# Designing a nanobody against a YcfA-like protein

Target, a bacterial YcfA-like protein: MKSISGKKLCKIIEKLGWQLKRVTGSHHIYTKENKEAILVIPVHGNRDLPIGTLKQIMKDANLTENDL

Starting nanobody, numbered sequentially along the chain: EVQLVESGGGLVQPGGSLRLSCAASGFSIRDVPGIGWVRRAPGKGEELVARLLPRDDFTSYADSVKGRFTISADISKNTAYLQMNSLRVEDTAVYYCAKSDNPITISLSSFDYWGQGTLVTVSS

This is the structural model for those sequences.
Amino acid sequence: MKSISGKKLCKIIEKLGWQLKRVTGSHHIYTKENKEAILVIPVHGNRDLPIGTLKQIMKDANLTENDL
Amino acid sequence: EVQLVESGGGLVQPGGSLRLSCAASGFSIRDVPGIGWVRRAPGKGEELVARLLPRDDFTSYADSVKGRFTISADISKNTAYLQMNSLRVEDTAVYYCAKSDNPITISLSSFDYWGQGTLVTVSS
Repeated sequence: MKSISGKKLCKIIEKLGWQLKRVTGSHHIYTKENKEAILVIPVHGNRDLPIGTLKQIMKDANLTENDL
Repeated sequence: EVQLVESGGGLVQPGGSLRLSCAASGFSIRDVPGIGWVRRAPGKGEELVARLLPRDDFTSYADSVKGRFTISADISKNTAYLQMNSLRVEDTAVYYCAKSDNPITISLSSFDYWGQGTLVTVSS
């Protein structure tokens, strides 16, 4: 599986109902109604996320490769 | 060694207030990805009622306590707090302080270290 940038991931999850609540440095913090998890997505321009970071976010946001 | 020691629980009437404290050692609250309060009512599962993400200065609350509970921290004392106002009988639970080392997602399952808990009983 190839990674994507935090910037692209933010756009994807926003379409899925995640709301940006705060930006602190590179950290983009998202919540979603009826979801208990808070997502902390690092955004560094167009730089791809580390694959482990992407996989963790996908697990907790209930994303599959088809969502990317 | 990581330790979280809760205090401040007790018996209070409905509408009353309590402040819980969580003295942390073995790590700095300033630097932890998440610190929070989890409660367990008798015969019930865990509910994550309040979270502080100290590195991001961000707080989040369960709908059941929003507007009534406030999480905060005193970095110089390495202590977190839960101010509980307008208490209700359904707030009766053992309250645990917990920390999350997961820098990416902060959820109940990410809280790996828990204190011993402090009992809060709300009863007339």

All structures and binding outcomes here are computed predictions, and none comes from an experiment.

## The target's strands and the loop around Ala37

Problem: Binder Asp56, in CDR2, hydrogen bonds to target His27 and lies against Thr24, His27 and Ile29, while its backbone bonds to target Arg22 and Thr24. What does the mutation D56T do?

Solution: The modelled interaction gets weaker, so the parent sequence, meaning the best design so far, stays as it is. Threonine keeps the backbone bonds but loses target His27, and binder Asp57 loses its salt bridge to target Arg22. These missing polar contacts probably account for the decline.

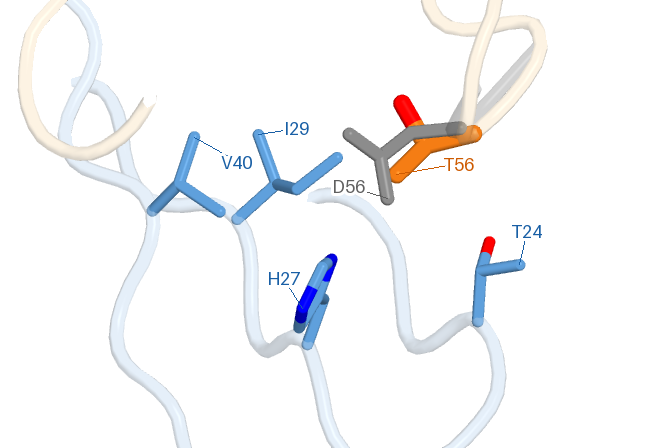
D56T beside target Thr24, His27 and Ile29, with the old side chain gray, the new one orange and target residues blue. Here and below, any dashes link polar atoms that lie close in one sampled model; a bond that most other predictions lack is treated as absent in the text.

Problem: In CDR3, binder Ser107 rests on target Ala37, and the backbone of binder Leu108 bonds to target Glu36. How do S107N and L108H fare together?

Solution: The pair weakens the modelled interaction and is dropped. Asn107 adds contact with target Glu36 and a hydrogen bond to target Asp60, His108 keeps the backbone bond, and binder Leu48 now meets Glu36. These apparent gains do not explain the result, and neither mutation can be singled out.

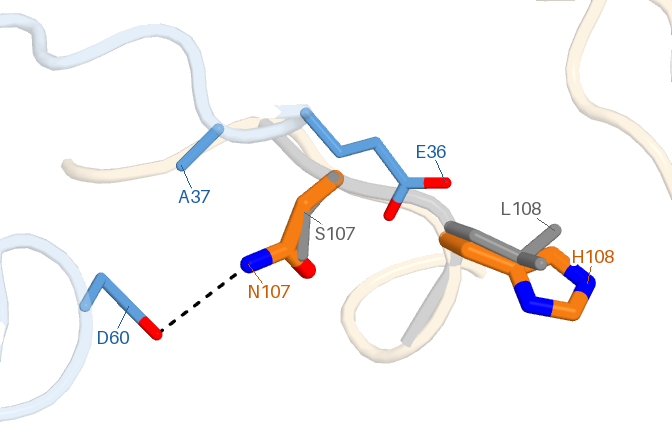
S107N and L108H near target Glu36, Ala37 and Asp60.

Problem: Binder Ile106 pairs with target Ile38 through a hydrogen bond between their backbones. What happens when I106V shortens the side chain by one carbon?

Solution: The modelled interaction becomes weaker, and isoleucine stays. Valine makes the same backbone bond, so the contacts offer no explanation. The extra carbon may help support the shape of CDR3.

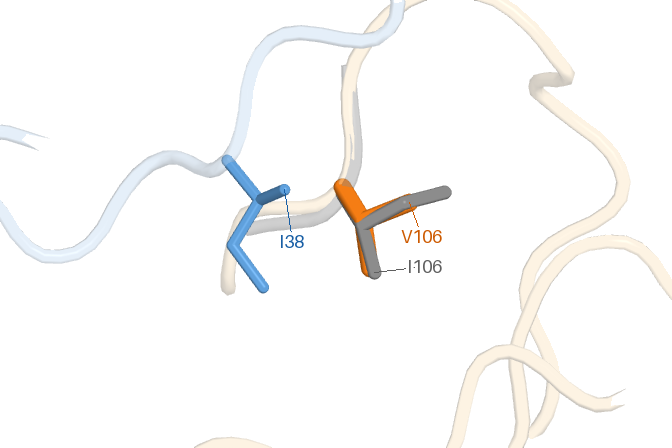
I106V next to target Ile38.

## The helical face and the strands beside it

Problem: Binder Ile104 pairs its backbone with target Val40 and leans on Thr53, Gln56 and Ile57 in a target helix. What does the same shortening, I104V, do here?

Solution: Here the modelled interaction gets stronger, and Val104 enters the parent sequence. It keeps the backbone bond and its contacts with target Gln56 and Ile57 but leaves Thr53, while binder Thr105 leaves target Leu39. Valine may settle more comfortably against the helix, although the contacts alone do not show why.

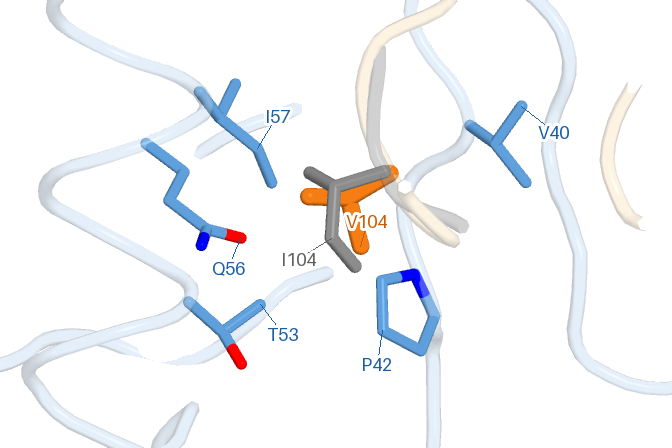
I104V among target Val40, Thr53, Gln56 and Ile57.

Problem: Binder Asp56 bonds to target His27, and binder Phe58 spreads across target Lys21, Arg22, Ile29, Thr31 and Ile38. What follows from D56Y with F58L?

Solution: The result is a weaker modelled interaction, and neither mutation is kept. Tyr56 still bonds to target His27 and reaches Val40, but Leu58 only grazes target Arg22, Ile29 and Ile38. Binder Asp57 also trades its salt bridge to Arg22 for a backbone bond. Losing the broad phenyl ring is a plausible cause, though tyrosine may contribute.

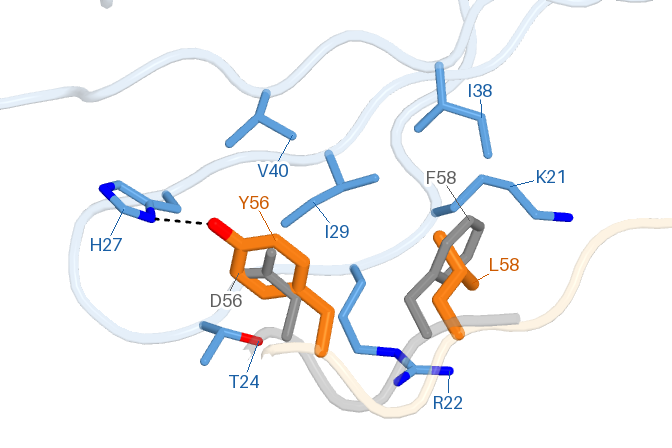
D56Y and F58L with target Arg22, His27, Ile29, Ile38 and Val40.

## Around target Glu36 and Asp60

Problem: Binder Arg51, in CDR2, donates a hydrogen bond to the backbone of target Glu36 and lies against target Ile38. What is the effect of R51F?

Solution: The modelled interaction gets much weaker, so arginine remains. Phenylalanine still touches Ile38 but cannot make the hydrogen bond. Three other binder residues lose contacts too: Leu53 with target Ile38, Phe58 with target Thr31, and Leu108 with target Glu36. Arginine seems to help seat both binder loops.

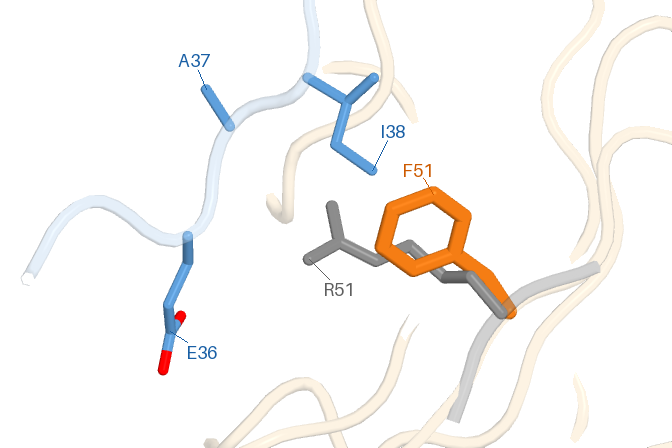
R51F beside target Glu36, Ala37 and Ile38.

Problem: Binder Ser107 touches only Ala37 on the target. How does the design respond to S107R?

Solution: Its modelled interaction grows stronger, and Arg107 is carried forward. The arginine lies along target Glu36 and Ala37 and forms salt bridges with both Glu36 and Asp60. A long, positively charged side chain appears well suited to the space between these two acidic residues.

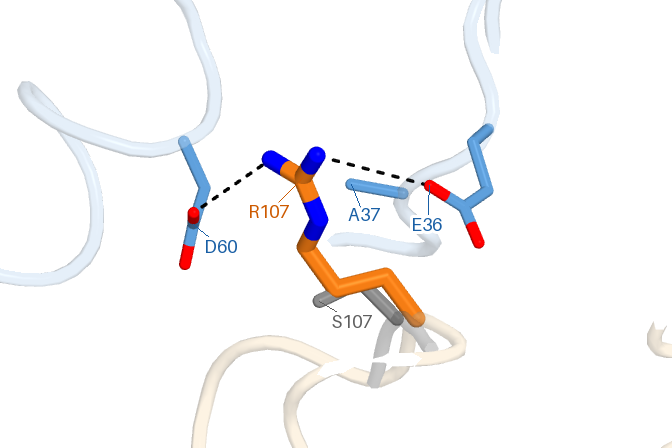
S107R with target Glu36, Ala37 and Asp60.

Problem: Binder Arg51 still bonds to the backbone of target Glu36 and touches Ile38. What about R51Y, which brings a ring with a hydroxyl group?

Solution: Tyrosine makes the modelled interaction far weaker and is discarded. It reproduces both of arginine's contacts, although binder Phe58 slips off target Thr31. A hydrogen bond alone is apparently insufficient. Since both aromatic replacements fare badly, arginine's charge or flexible reach may be what matters.

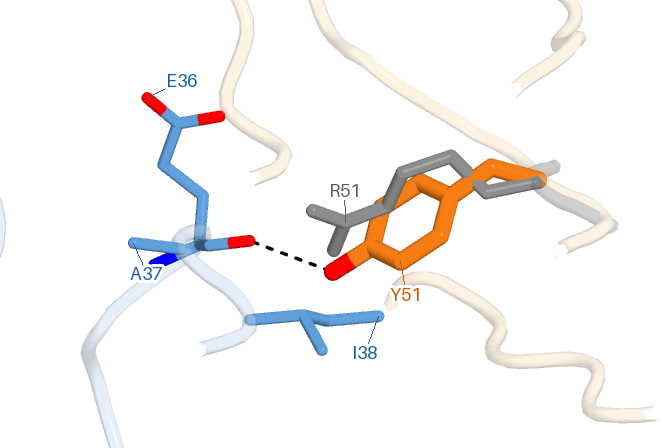
R51Y beside target Glu36, Ala37 and Ile38.

Problem: Binder Val104 sits on target Gln56 and Ile57, while binder Thr105 touches and hydrogen bonds to target Asp60. Where do V104M and T105N lead?

Solution: They lead to a much weaker modelled interaction, and the parent sequence stands. Met104 contacts target Pro42, Thr53 and Ile57, and Asn105 bonds to the backbone of target Ile38 instead of to Asp60. Binder Arg107 loses its bridge to target Glu36, and binder Phe58 loses target Thr31. Two larger neighbors may displace CDR3, but their effects cannot be separated.

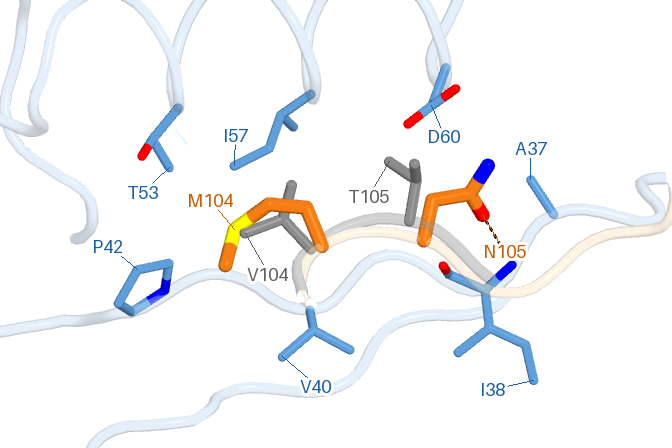
V104M and T105N among target Ile38, Pro42, Thr53, Ile57 and Asp60.

## The patch at target His27

Problem: Binder Asp56 hydrogen bonds to target His27 and rests against it and Ile29. What does D56H change?

Solution: The modelled interaction is about the same, so aspartate stays. Histidine touches target His27, Ile29 and Val40 and hydrogen bonds to Thr24, while binder Val104 shifts from target Gln56 to Thr53. One polar contact seems able to stand in for another on this patch.

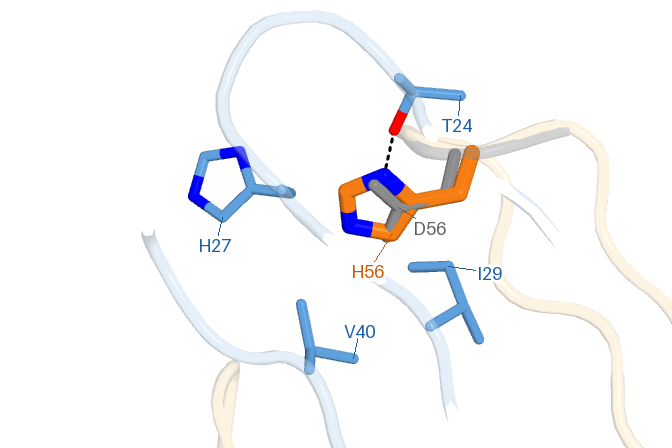
D56H with target Thr24, His27, Ile29 and Val40.

Problem: Leucine resembles aspartate in shape but is nonpolar. With binder Asp56 bonded to target His27, how does D56L turn out?

Solution: The modelled interaction weakens, and leucine is not adopted. It fits against target Thr24, His27, Ile29 and Val40 but loses the hydrogen bond to His27 and the backbone bond to Arg22. New contacts between CDR3 and the target helix do not compensate. As with threonine, the likely shortcoming is a side chain that makes no hydrogen bond to the target.

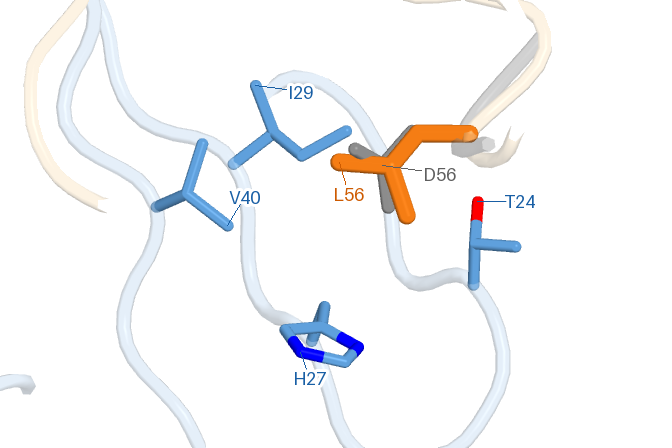
D56L with target Thr24, His27, Ile29 and Val40.

## The target helix and the surface under binder Phe58

Problem: Binder Thr105 hydrogen bonds to target Asp60, whereas binder Ser110 has no lasting contact with the target. What comes of T105V with S110T?

Solution: A stronger modelled interaction results, and both mutations join the parent sequence. Val105 gives up the hydrogen bond and nestles against target Gln56 and Asp60, and binder Asn102 gains a bond to that same glutamine. Thr110 has no lasting contact either. Valine, shaped like threonine but nonpolar, may fit the helix better, though an indirect effect of Thr110 is also possible.

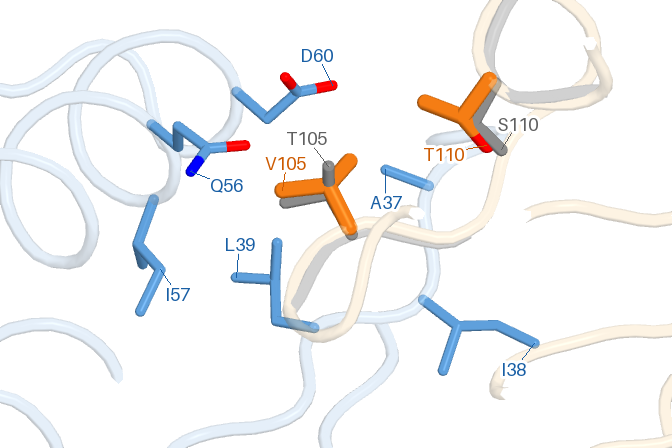
T105V and S110T, with target Leu39, Gln56, Ile57 and Asp60.

Problem: Binder Phe58 covers target Lys21, Arg22, Ile29, Thr31 and Ile38, and binder Leu108 makes a backbone bond to target Glu36. What do F58N and L108F do together?

Solution: The modelled interaction becomes far weaker, and both are set aside. The nanobody cannot be placed reliably on the target, so no new contacts can be described. A small polar residue at 58 would plausibly cover the strands poorly, but Phe108 may share responsibility.

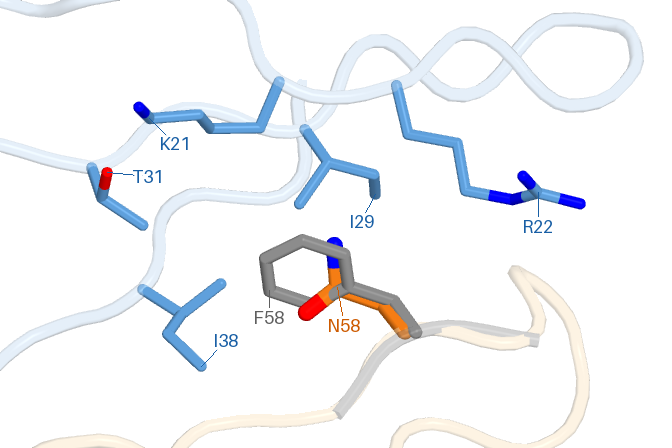
F58N, with the variant laid onto the parent's pose, beside target Lys21, Arg22, Ile29, Thr31 and Ile38.

Problem: Binder Val105 lies against target Gln56 and Asp60. How does V105M compare?

Solution: With methionine the modelled interaction is much weaker, so valine is retained. The longer side chain keeps target Asp60 but leaves Gln56 for Ala37 and Leu39. Being hydrophobic is evidently not enough, and this position probably favors a compact side chain that branches close to the backbone.

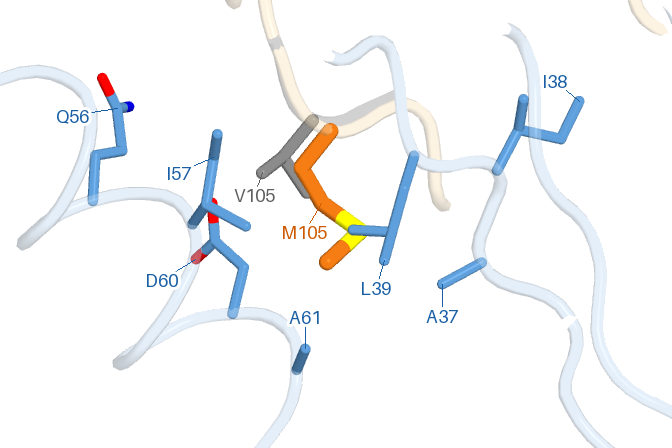
V105M among target Ala37, Leu39, Gln56 and Asp60.

Problem: Binder Val104 touches target Gln56 and Ile57. Binder Arg107 lies along target Glu36, Ala37 and Asp60, and in the current parent sequence its only salt bridge is to Asp60. What happens with V104I and R107E?

Solution: Together they weaken the modelled interaction, and neither is carried forward. Ile104 exchanges target Gln56 for Thr53, while Glu107 puts a negative charge near target Glu36 and Asp60. Repulsion is a likely cost, but isoleucine already trails valine at 104 in an earlier step, so both mutations may contribute.

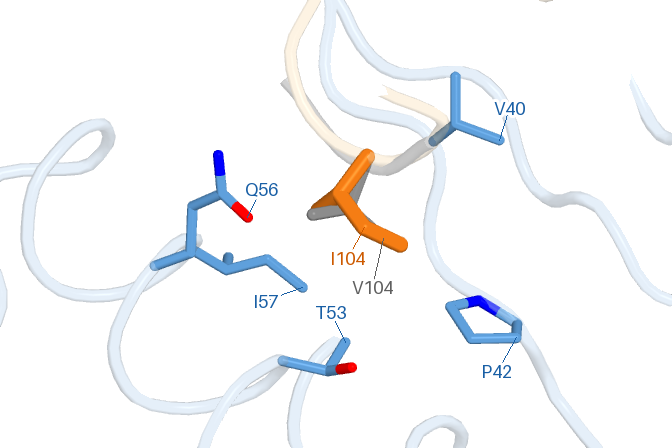
V104I among target Val40, Thr53, Gln56 and Ile57.

## The strands at target Arg22 and Val40

Problem: Binder Asp56 bonds to target His27, and binder Phe58 spans the neighboring strand surface and target Ile38. What is the outcome of D56I with F58L?

Solution: The modelled interaction gets far weaker, leaving the parent sequence unchanged. Ile56 loses target His27, Leu58 retains only target Lys21 and Ile38, and binder Asp57 loses its salt bridge to target Arg22. CDR2 probably suffers from losing polar bonds and surface coverage at once, though this step cannot apportion the cost.

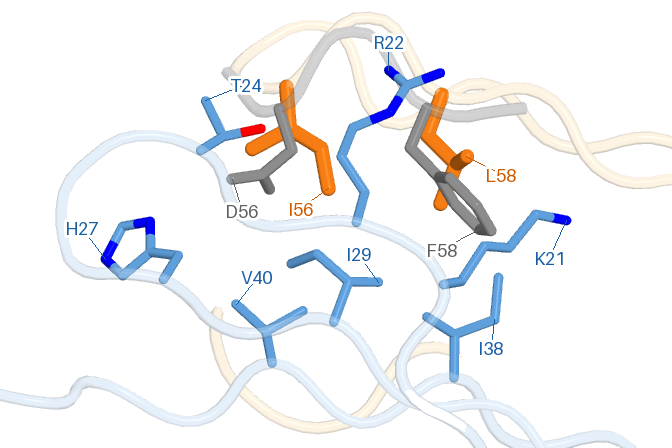
D56I and F58L with target Lys21, Arg22, His27, Ile29 and Ile38.

Problem: Binder Asp56 meets target His27 and Ile29 with a short, charged side chain. What does D56Q, longer and neutral, do?

Solution: The modelled interaction holds roughly steady, and the parent sequence keeps aspartate. The new glutamine preserves the hydrogen bond to target His27 and touches Thr24, His27 and Ile29, while binder Phe58 loses contact with target Arg22. Together with the histidine step, this suggests that hydrogen bonding matters more here than negative charge.

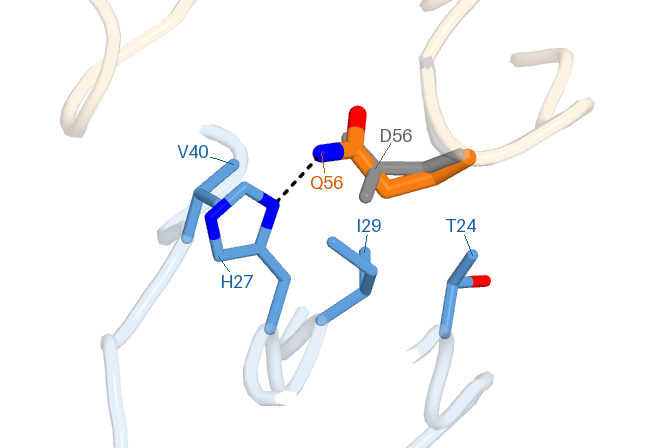
D56Q with target Thr24, His27, Ile29 and Val40.

Problem: Binder Asp57 forms a salt bridge with target Arg22. Binder Val104 pairs with the backbone of target Val40 and touches target Gln56 and Ile57. How do D57Q and V104F fare?

Solution: There is little change in the modelled interaction, and the pair is not taken up. Binder Gln57 hydrogen bonds to target Arg22, while Phe104 keeps the backbone pairing and lies on target Pro42, Thr53 and Ile57. Both mutations may be tolerated, or one may offset the other, so small size is not a proven requirement at 104.

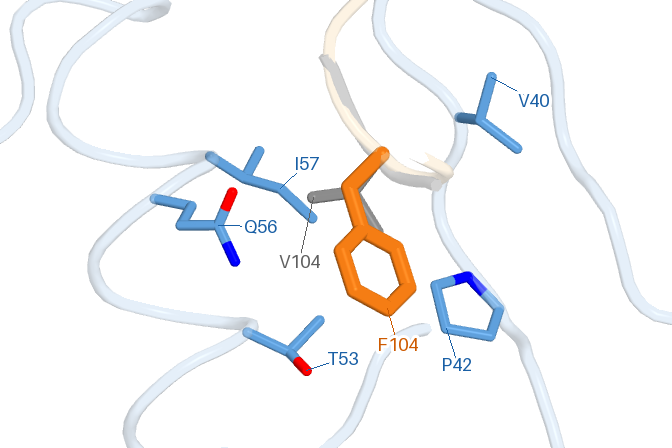
V104F among target Val40, Pro42, Thr53 and Ile57.

## The whole interface

The best design carries I104V, T105V, S107R and S110T. Its modelled interaction is far stronger than that of the starting nanobody, and its interface is predicted with confidence.

Final sequence: EVQLVESGGGLVQPGGSLRLSCAASGFSIRDVPGIGWVRRAPGKGEELVARLLPRDDFTSYADSVKGRFTISADISKNTAYLQMNSLRVEDTAVYYCAKSDNPVVIRLSTFDYWGQGTLVTVSS

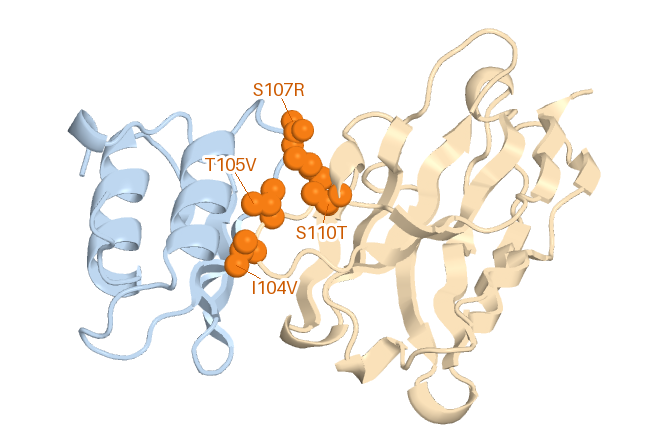
The final complex, with the target pale blue, the binder pale orange and the side chains that differ from the start as orange spheres.

In CDR2, the predictions favor Arg51 against the target loop at Glu36 and Ile38, and a side chain at binder position 56 that hydrogen bonds to target His27 or Thr24. Aspartate, glutamine and histidine serve about equally. The broad ring of binder Phe58 also looks important, although it is only ever replaced alongside another mutation. Binder Asp57 supplies a polar partner for target Arg22.

In CDR3, the favored design bonds through the backbone at positions 104, 106 and 108 to target Val40, Ile38 and Glu36, respectively. The predictions prefer valine to isoleucine at 104 and the reverse at 106. They also favor compact Val105, introduced together with Thr110, and a positively charged arginine at 107 between target Glu36 and Asp60.

The predictions argue against phenylalanine or tyrosine at binder position 51, side chains that make no hydrogen bond to the target at 56, and methionine at 105. With less certainty, because the evidence comes from paired mutations, they also discourage a smaller residue at 58 or a negative charge at 107.